User: How can a nanobody grip a surface where greasy methionine, leucine and valine side chains lie among charged ones? It has to cover the former without leaving the latter cut off from water or a partner. The target is RecQ-mediated genome instability protein 2.

Target sequence: MAGDAPGPPVKVLAAQLRGAVRGAGGTWLLGRAEAGRAPLRLRAVWMQGTVLEVERGGARGGSARLQDGSGPFTVLGVEEVPKGRPCLSAGKYVMVMGVVRSCSPEPILRAIKMTDLSENPVHKNMWSLEVEDLQRVIP

Starting nanobody: QLQLVESGGGLVQAGGSMRLSCAASGSISGSIMGWHRQAPGKQRELVAAILNTRTYYDDSVKGRFTISRDNTKNTVYLQMNSLKVEDTAVYYCARVDTDDPDEFYWGQGTQVTVSS

Reply: Every structure and every effect on binding here is a computational prediction, not a measurement. Numbering runs sequentially along each chain, with no antibody scheme.

At the start, the binder's Ile32 in CDR1 and Ala49 in CDR2 rest against Met126 in a helical stretch of the target, and framework Leu46 meets target Val122 and Asn125. The binder's Leu51, Asn52, Arg54 and Tyr56, all in CDR2, line the same stretch, while CDR3 reaches target Lys11, Lys83, Met95 and Leu117. Each candidate is made from the best design so far and compared with it.

User: Would the nanobody bind better or worse after R54A?

Reply: Neither, it is predicted to be similar. Binder Arg54 forms a salt bridge with target Glu132 and leans on Leu129, but also sits near the target's positive Arg136. Alanine keeps only the Leu129 contact, so losing an attraction and a repulsion may roughly cancel. Arg54 stays.

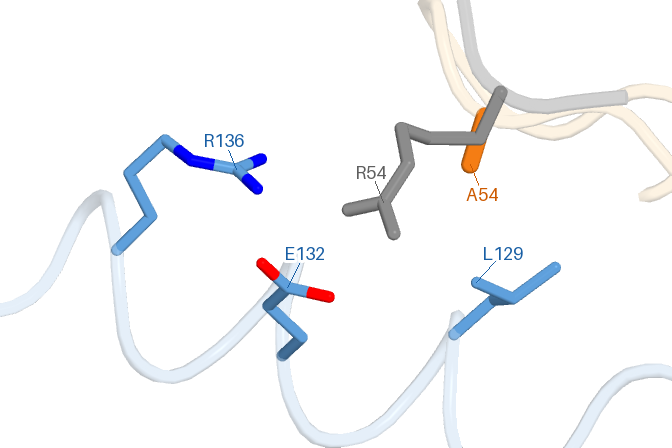
R54A is shown with the old side chain in gray, the new one in orange, and target Leu129, Glu132 and Arg136 in blue. The close-ups each come from a single predicted structure, whose polar contacts are dashed; the text counts only contacts that most of the models share.

User: Rate Y56Q: helps, hurts, or neutral?

Reply: It hurts predicted binding. Binder Tyr56 lies against target Asn125 and hydrogen-bonds to it. With glutamine, the binder has no reliable placement, so there are no new contacts to read. Glutamine can hydrogen-bond too, which suggests that the ring's broad surface is what is missed.

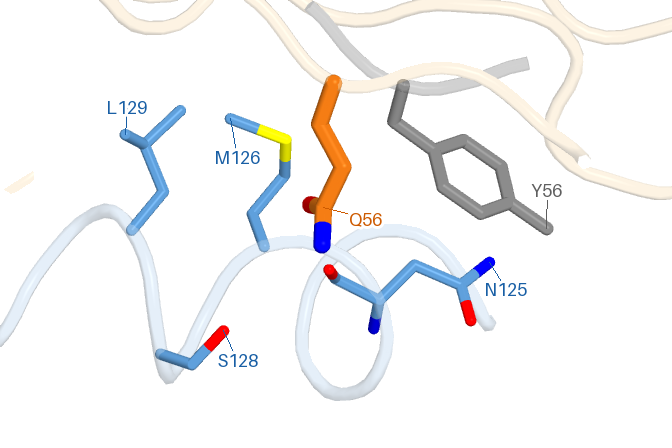
Y56Q appears beside target Asn125, Met126, Ser128 and Leu129.

User: Would D102E be a step backward for this binder?

Reply: No, a predicted step forward. In CDR3, Glu102 keeps the salt bridge that aspartate makes with target Lys83 and also touches target Thr115, although binder Leu51 loses contact with target Asp133. The extra methylene plausibly gives the acid a more comfortable reach. D102E is carried forward.

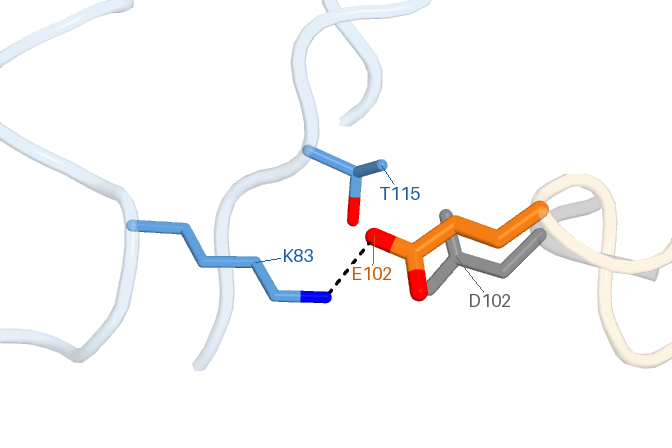
D102E is shown with target Lys83 and Thr115.

User: Up, down, or flat: how does A49I affect binding?

Reply: Sharply down, in the prediction. Binder Ala49 sits directly against target Met126, and the isoleucine variant cannot be placed with confidence. A space that suits a methyl group probably has no room for a larger, branched side chain.

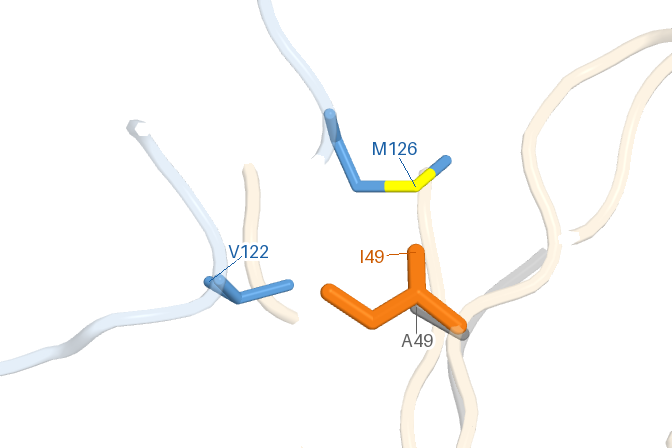
A49I is laid onto the earlier design's pose, near target Val122 and Met126.

User: Would binding be better or worse after T55Y?

Reply: Neither, it is expected to stay about level. Threonine at this CDR2 position only grazes target Leu129, and tyrosine does the same, so the added ring apparently finds little to cover. The replacement is not kept.

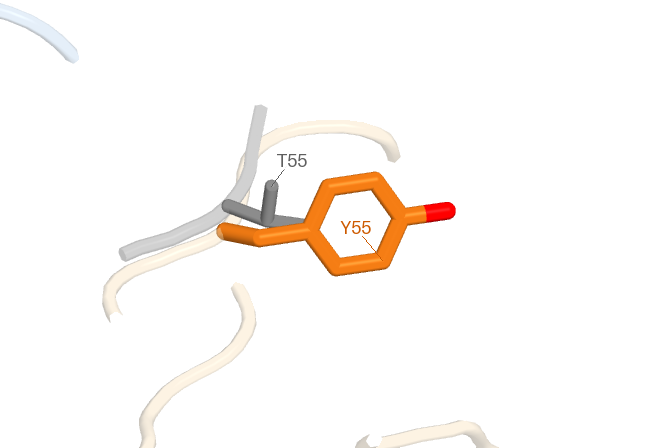
T55Y is shown with no target residue near enough to draw.

User: Does Y56V help, hurt, or make no difference?

Reply: It hurts, as modelled. Valine trades the tyrosine's contact with target Asn125 for one with Met126. Binder Ile32 and Leu51 pick up target Glu130 and Asp133 respectively, while binder Leu46 loses target Pro121. Valine may be too short to stand in for the ring.

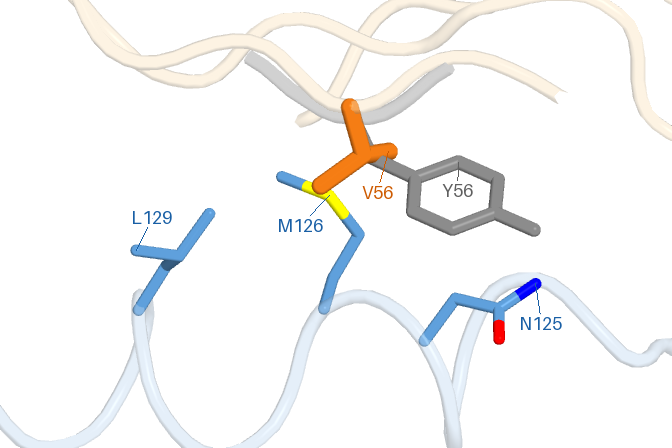
Y56V appears with target Asn125, Met126 and Leu129.

User: Would R54K with Y56L be a step backward?

Reply: Yes, predicted binding worsens. Lysine preserves the arginine's contact with target Leu129 and its salt bridge to Glu132, and leucine touches target Met126 as well as Asn125. Binder Ile32 gains target Glu130, while binder Leu46 loses target Pro121. The other results at position 56 cast suspicion on losing the tyrosine, but this pair does not isolate it.

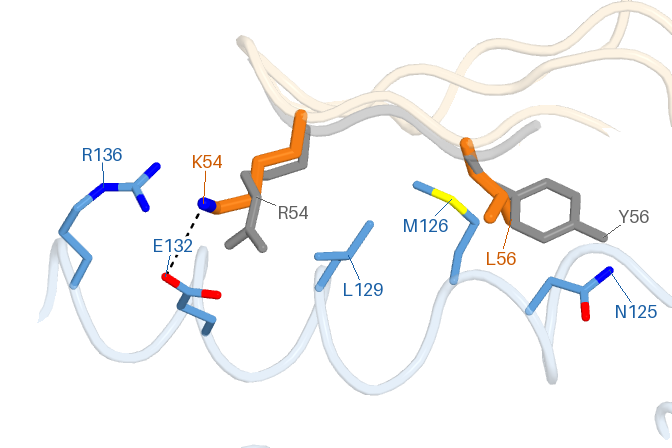
R54K and Y56L are shown with target Asn125, Met126, Leu129, Glu132 and Arg136.

User: Does L51K send binding up, down, or leave it flat?

Reply: Far down, by prediction. Binder Leu51 rests against target Glu130, so lysine might seem a natural partner, yet no dependable bound arrangement emerges. Leucine may be covering the carbon stem of the glutamate, in a spot where a charged amine would give up water for too little return.

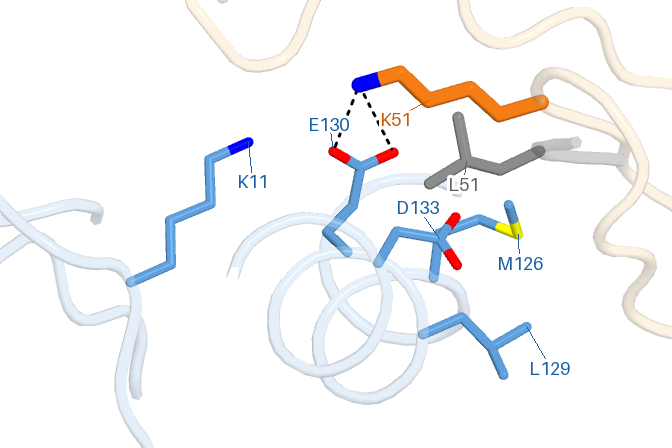
L51K appears among target Lys11, Met126, Leu129, Glu130 and Asp133.

User: Better or worse after N52K?

Reply: Neither, computed binding is similar. Binder Asn52 hydrogen-bonds to target Asp133, while lysine has a backbone hydrogen bond with that residue and touches target Leu134. The binder shifts, with its Ile32 moving from target Met126 to Glu130 and its Leu46 from target Pro121 and Val122 to Met126. Gains and losses seem to balance, and Asn52 stays.

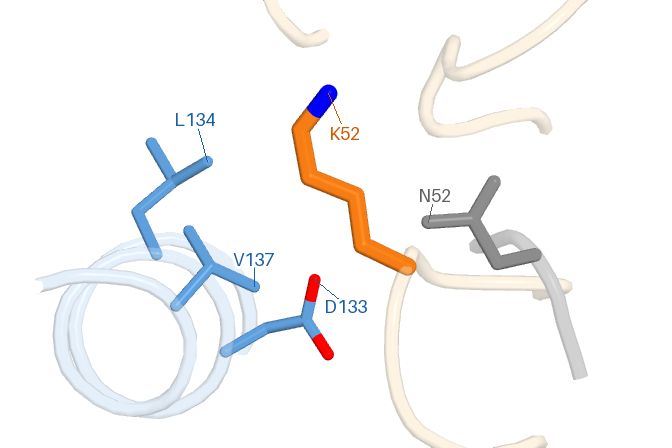
N52K is shown near target Asp133, Leu134 and Val137, with the old binder laid onto the new pose.

User: Rate L51F with N52P: helps, hurts, or neutral?

Reply: The pair hurts predicted binding badly. Binder Leu51 and Asn52 meet target Glu130 and Asp133, and with both replaced the binder's position becomes uncertain. Phenylalanine could crowd the helix, and proline removes hydrogen-bond donors while constraining the loop. Either or both could be responsible.

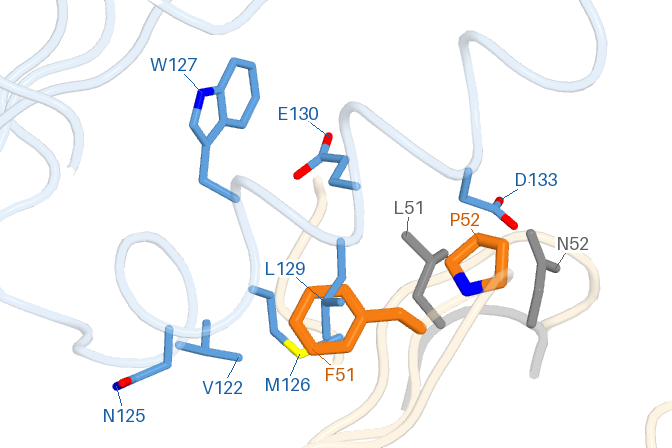
L51F and N52P are laid onto the earlier design's pose, by target residues including Met126, Glu130 and Asp133.

User: Would L51H with E102A set the binder back?

Reply: Yes, modelled binding worsens greatly. The candidate gives up the leucine against target Glu130 and the glutamate that meets target Lys83 and Thr115, and it yields no trustworthy complex. Every candidate so far that replaces binder Leu51 fares very poorly, though the alanine may share the blame here.

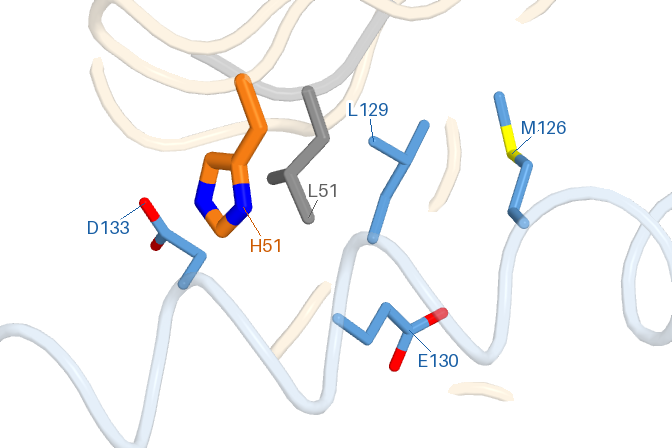
L51H is shown with target Met126, Leu129, Glu130 and Asp133.

User: Up, down, or flat for I32Y?

Reply: Down, according to the prediction. Tyrosine keeps the isoleucine's contact with target Met126, adds Val122 and Glu130, and hydrogen-bonds to that glutamate. Elsewhere, binder Pro101 loses target Met95. The local contacts do not explain the decline, though a bulkier CDR1 residue might disturb how CDR3 sits.

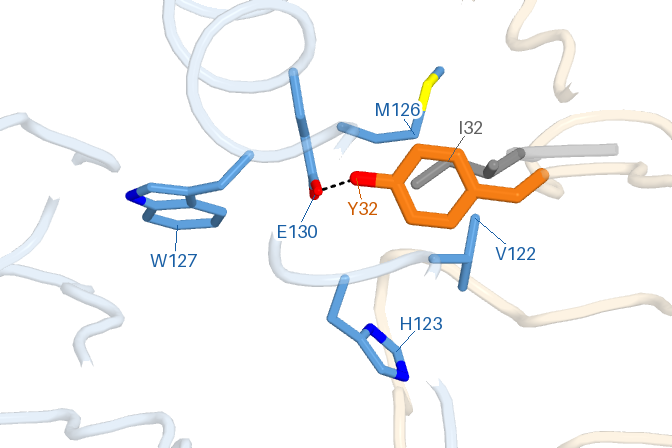
I32Y appears with target Val122, His123, Met126, Trp127 and Glu130.

User: Would the binder do better or worse with I32W?

Reply: Much worse, it is predicted. Where binder Ile32 fits against target Met126, tryptophan leaves the binder without a convincing placement. Taken with tyrosine, this suggests limited room, since the larger ring carries the larger penalty.

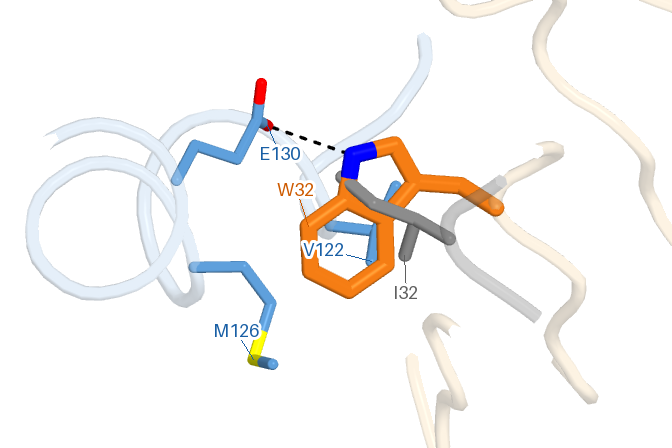
I32W is shown beside target Val122, Met126 and Glu130.

User: Is I50F with F104L helpful, harmful, or neutral?

Reply: Neutral, as computed. Ile50 in CDR2 only brushes target Met126, and Phe104 in CDR3 lies on target Asn120, whereas neither replacement holds a steady contact. The binder shifts, its Leu46 and Ala49 losing contacts while its Ile32 gains target Glu130 and Asp133 and its His36 gains target Val122. That may compensate, but the pair is not kept.

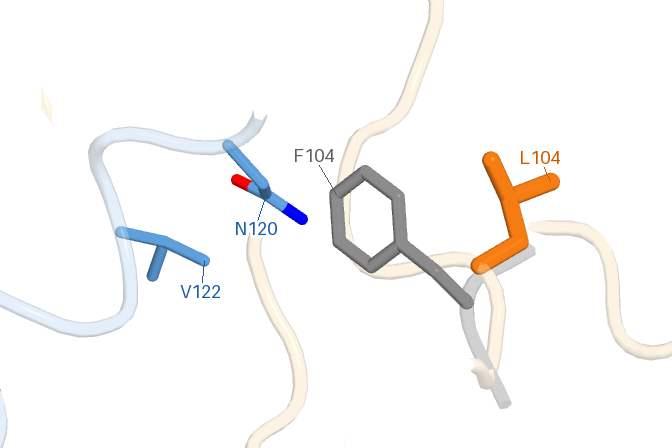
F104L appears with target Asn120 and Val122.

User: Would T55I be a step backward?

Reply: No, it is predicted to be a step forward. Isoleucine, like threonine, hardly reaches target Leu129, so its own contacts do not explain the gain. Neighboring binder Arg54 now touches target Asp133. Perhaps a nonpolar, branched side chain settles CDR2 in a way that threonine and tyrosine do not. T55I joins D102E in the best design so far.

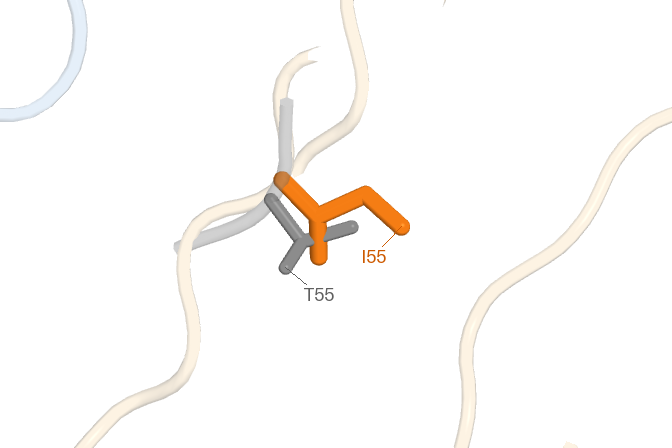
T55I is shown with no target residue close enough to include.

User: Up, down, or flat: what do I55F and E102H do together?

Reply: Expected binding goes down. Phenylalanine still only skims target Leu129. Histidine gives up the glutamate's salt bridge to target Lys83 and hydrogen bond to Thr115, instead touching target Met95 and hydrogen-bonding to Glu130. Binder Asp100 gains target Trp46 and Lys113, but binder Pro101 leaves target Met95 and Leu117. This CDR3 rearrangement may be a poor trade, though losing Ile55 could also matter.

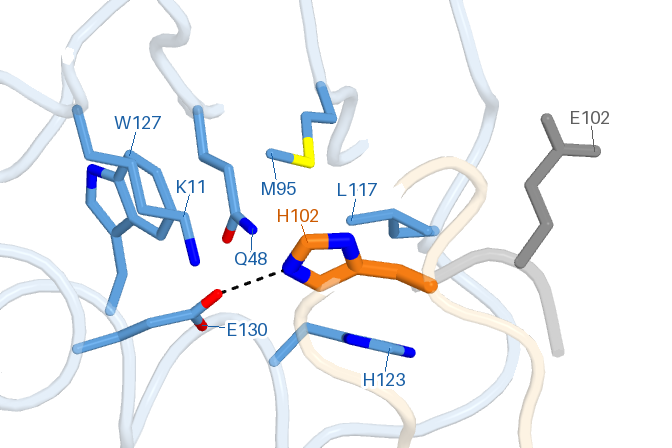
E102H is shown near target residues including Met95, His123 and Glu130, with the old binder laid onto the new pose.

User: Would binding be better or worse after D99Y with P101L?

Reply: Better, in the prediction. Binder position 99 has no lasting target contact as either residue. Binder Pro101 meets target Met95, Leu117 and His123, whereas leucine lies on the target's strands at Trp46, Lys113, Met114 and Thr115. Binder Asp100 gains a salt bridge to target Lys113, and binder Glu102 leaves target Lys83 and Thr115 for Met95 and a hydrogen bond to Gln48.

Leucine's nonpolar reach and freer backbone plausibly let CDR3 fit the strands, but an indirect contribution from Tyr99 cannot be excluded. Both are carried forward.

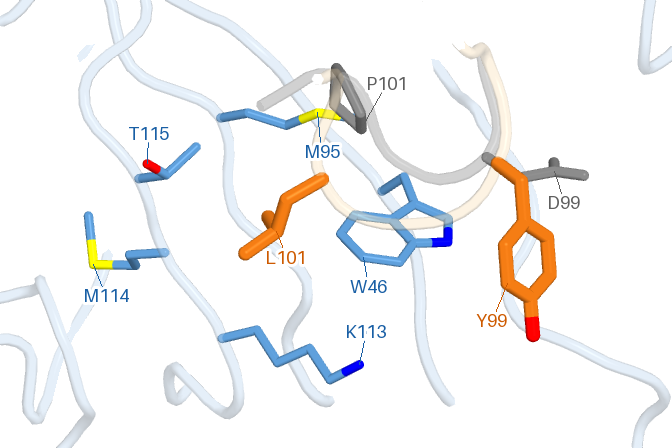
P101L and D99Y appear with target Trp46, Met95, Lys113, Met114 and Thr115, with the old binder laid onto the new pose.

User: Rate V96G with E102N: helps, hurts, or neutral?

Reply: It hurts severely, as modelled. In CDR3, glycine swaps valine's packing against target His123 for a backbone hydrogen bond. Asparagine keeps none of the glutamate's contacts with target Gln48, Met95 and His123. Binder Tyr99 gains target Met95 and Glu130, but binder Thr98, Asp100 and Leu101 lose their links to target Lys11, Lys113 and Trp46 respectively. The loop seems to lose its seating, through either replacement or both.

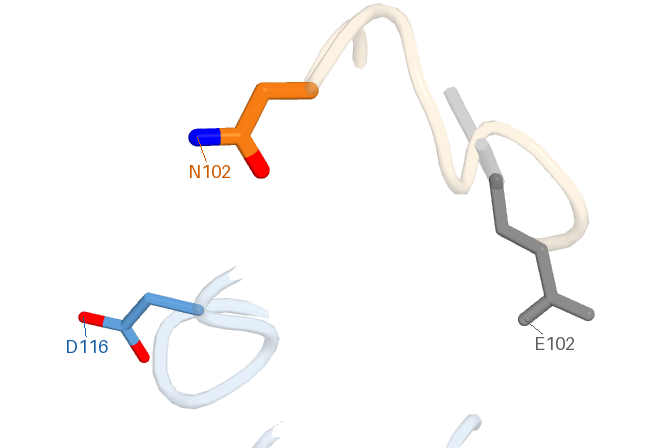
E102N is shown with target Asp116, with the old binder laid onto the new pose.

User: Which design comes out best overall?

Reply: The one carrying T55I, D99Y, P101L and D102E. It is predicted to bind far better than the start, and its interface is modelled with confidence.

Final sequence: QLQLVESGGGLVQAGGSMRLSCAASGSISGSIMGWHRQAPGKQRELVAAILNTRIYYDDSVKGRFTISRDNTKNTVYLQMNSLKVEDTAVYYCARVDTYDLEEFYWGQGTQVTVSS

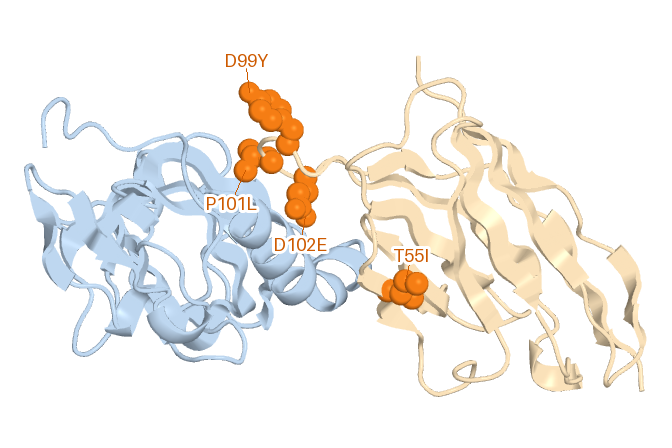
The whole final complex is shown with the target in pale blue, the binder in pale orange, and side chains that differ from the start as orange spheres.

User: What does this target want from a binder?

Reply: Along the target's helical stretch, the predictions favor closely fitting aliphatic side chains: binder Ile32 and a small Ala49 against target Met126, and binder Leu51 against target Glu130 and Asp133. They also favor binder Tyr56 over target Asn125. Binder positions 52 and 54 face acidic residues and are more forgiving, while position 55 does best with isoleucine despite scarcely touching the target.

In CDR3, the favored combination puts a nonpolar Leu101, introduced alongside Tyr99, on the strands around target Trp46. It is flanked by acids, with binder Asp100 paired to target Lys113 and binder Glu102 hydrogen-bonded to target Gln48 and His123.

The predictions argue against extra bulk at binder positions 32 and 49, a positive charge at 51, smaller nonaromatic residues at 56, and trimming Val96 and Glu102 together. They favor preserving the snug fit around target Met126 over simply adding contacts there.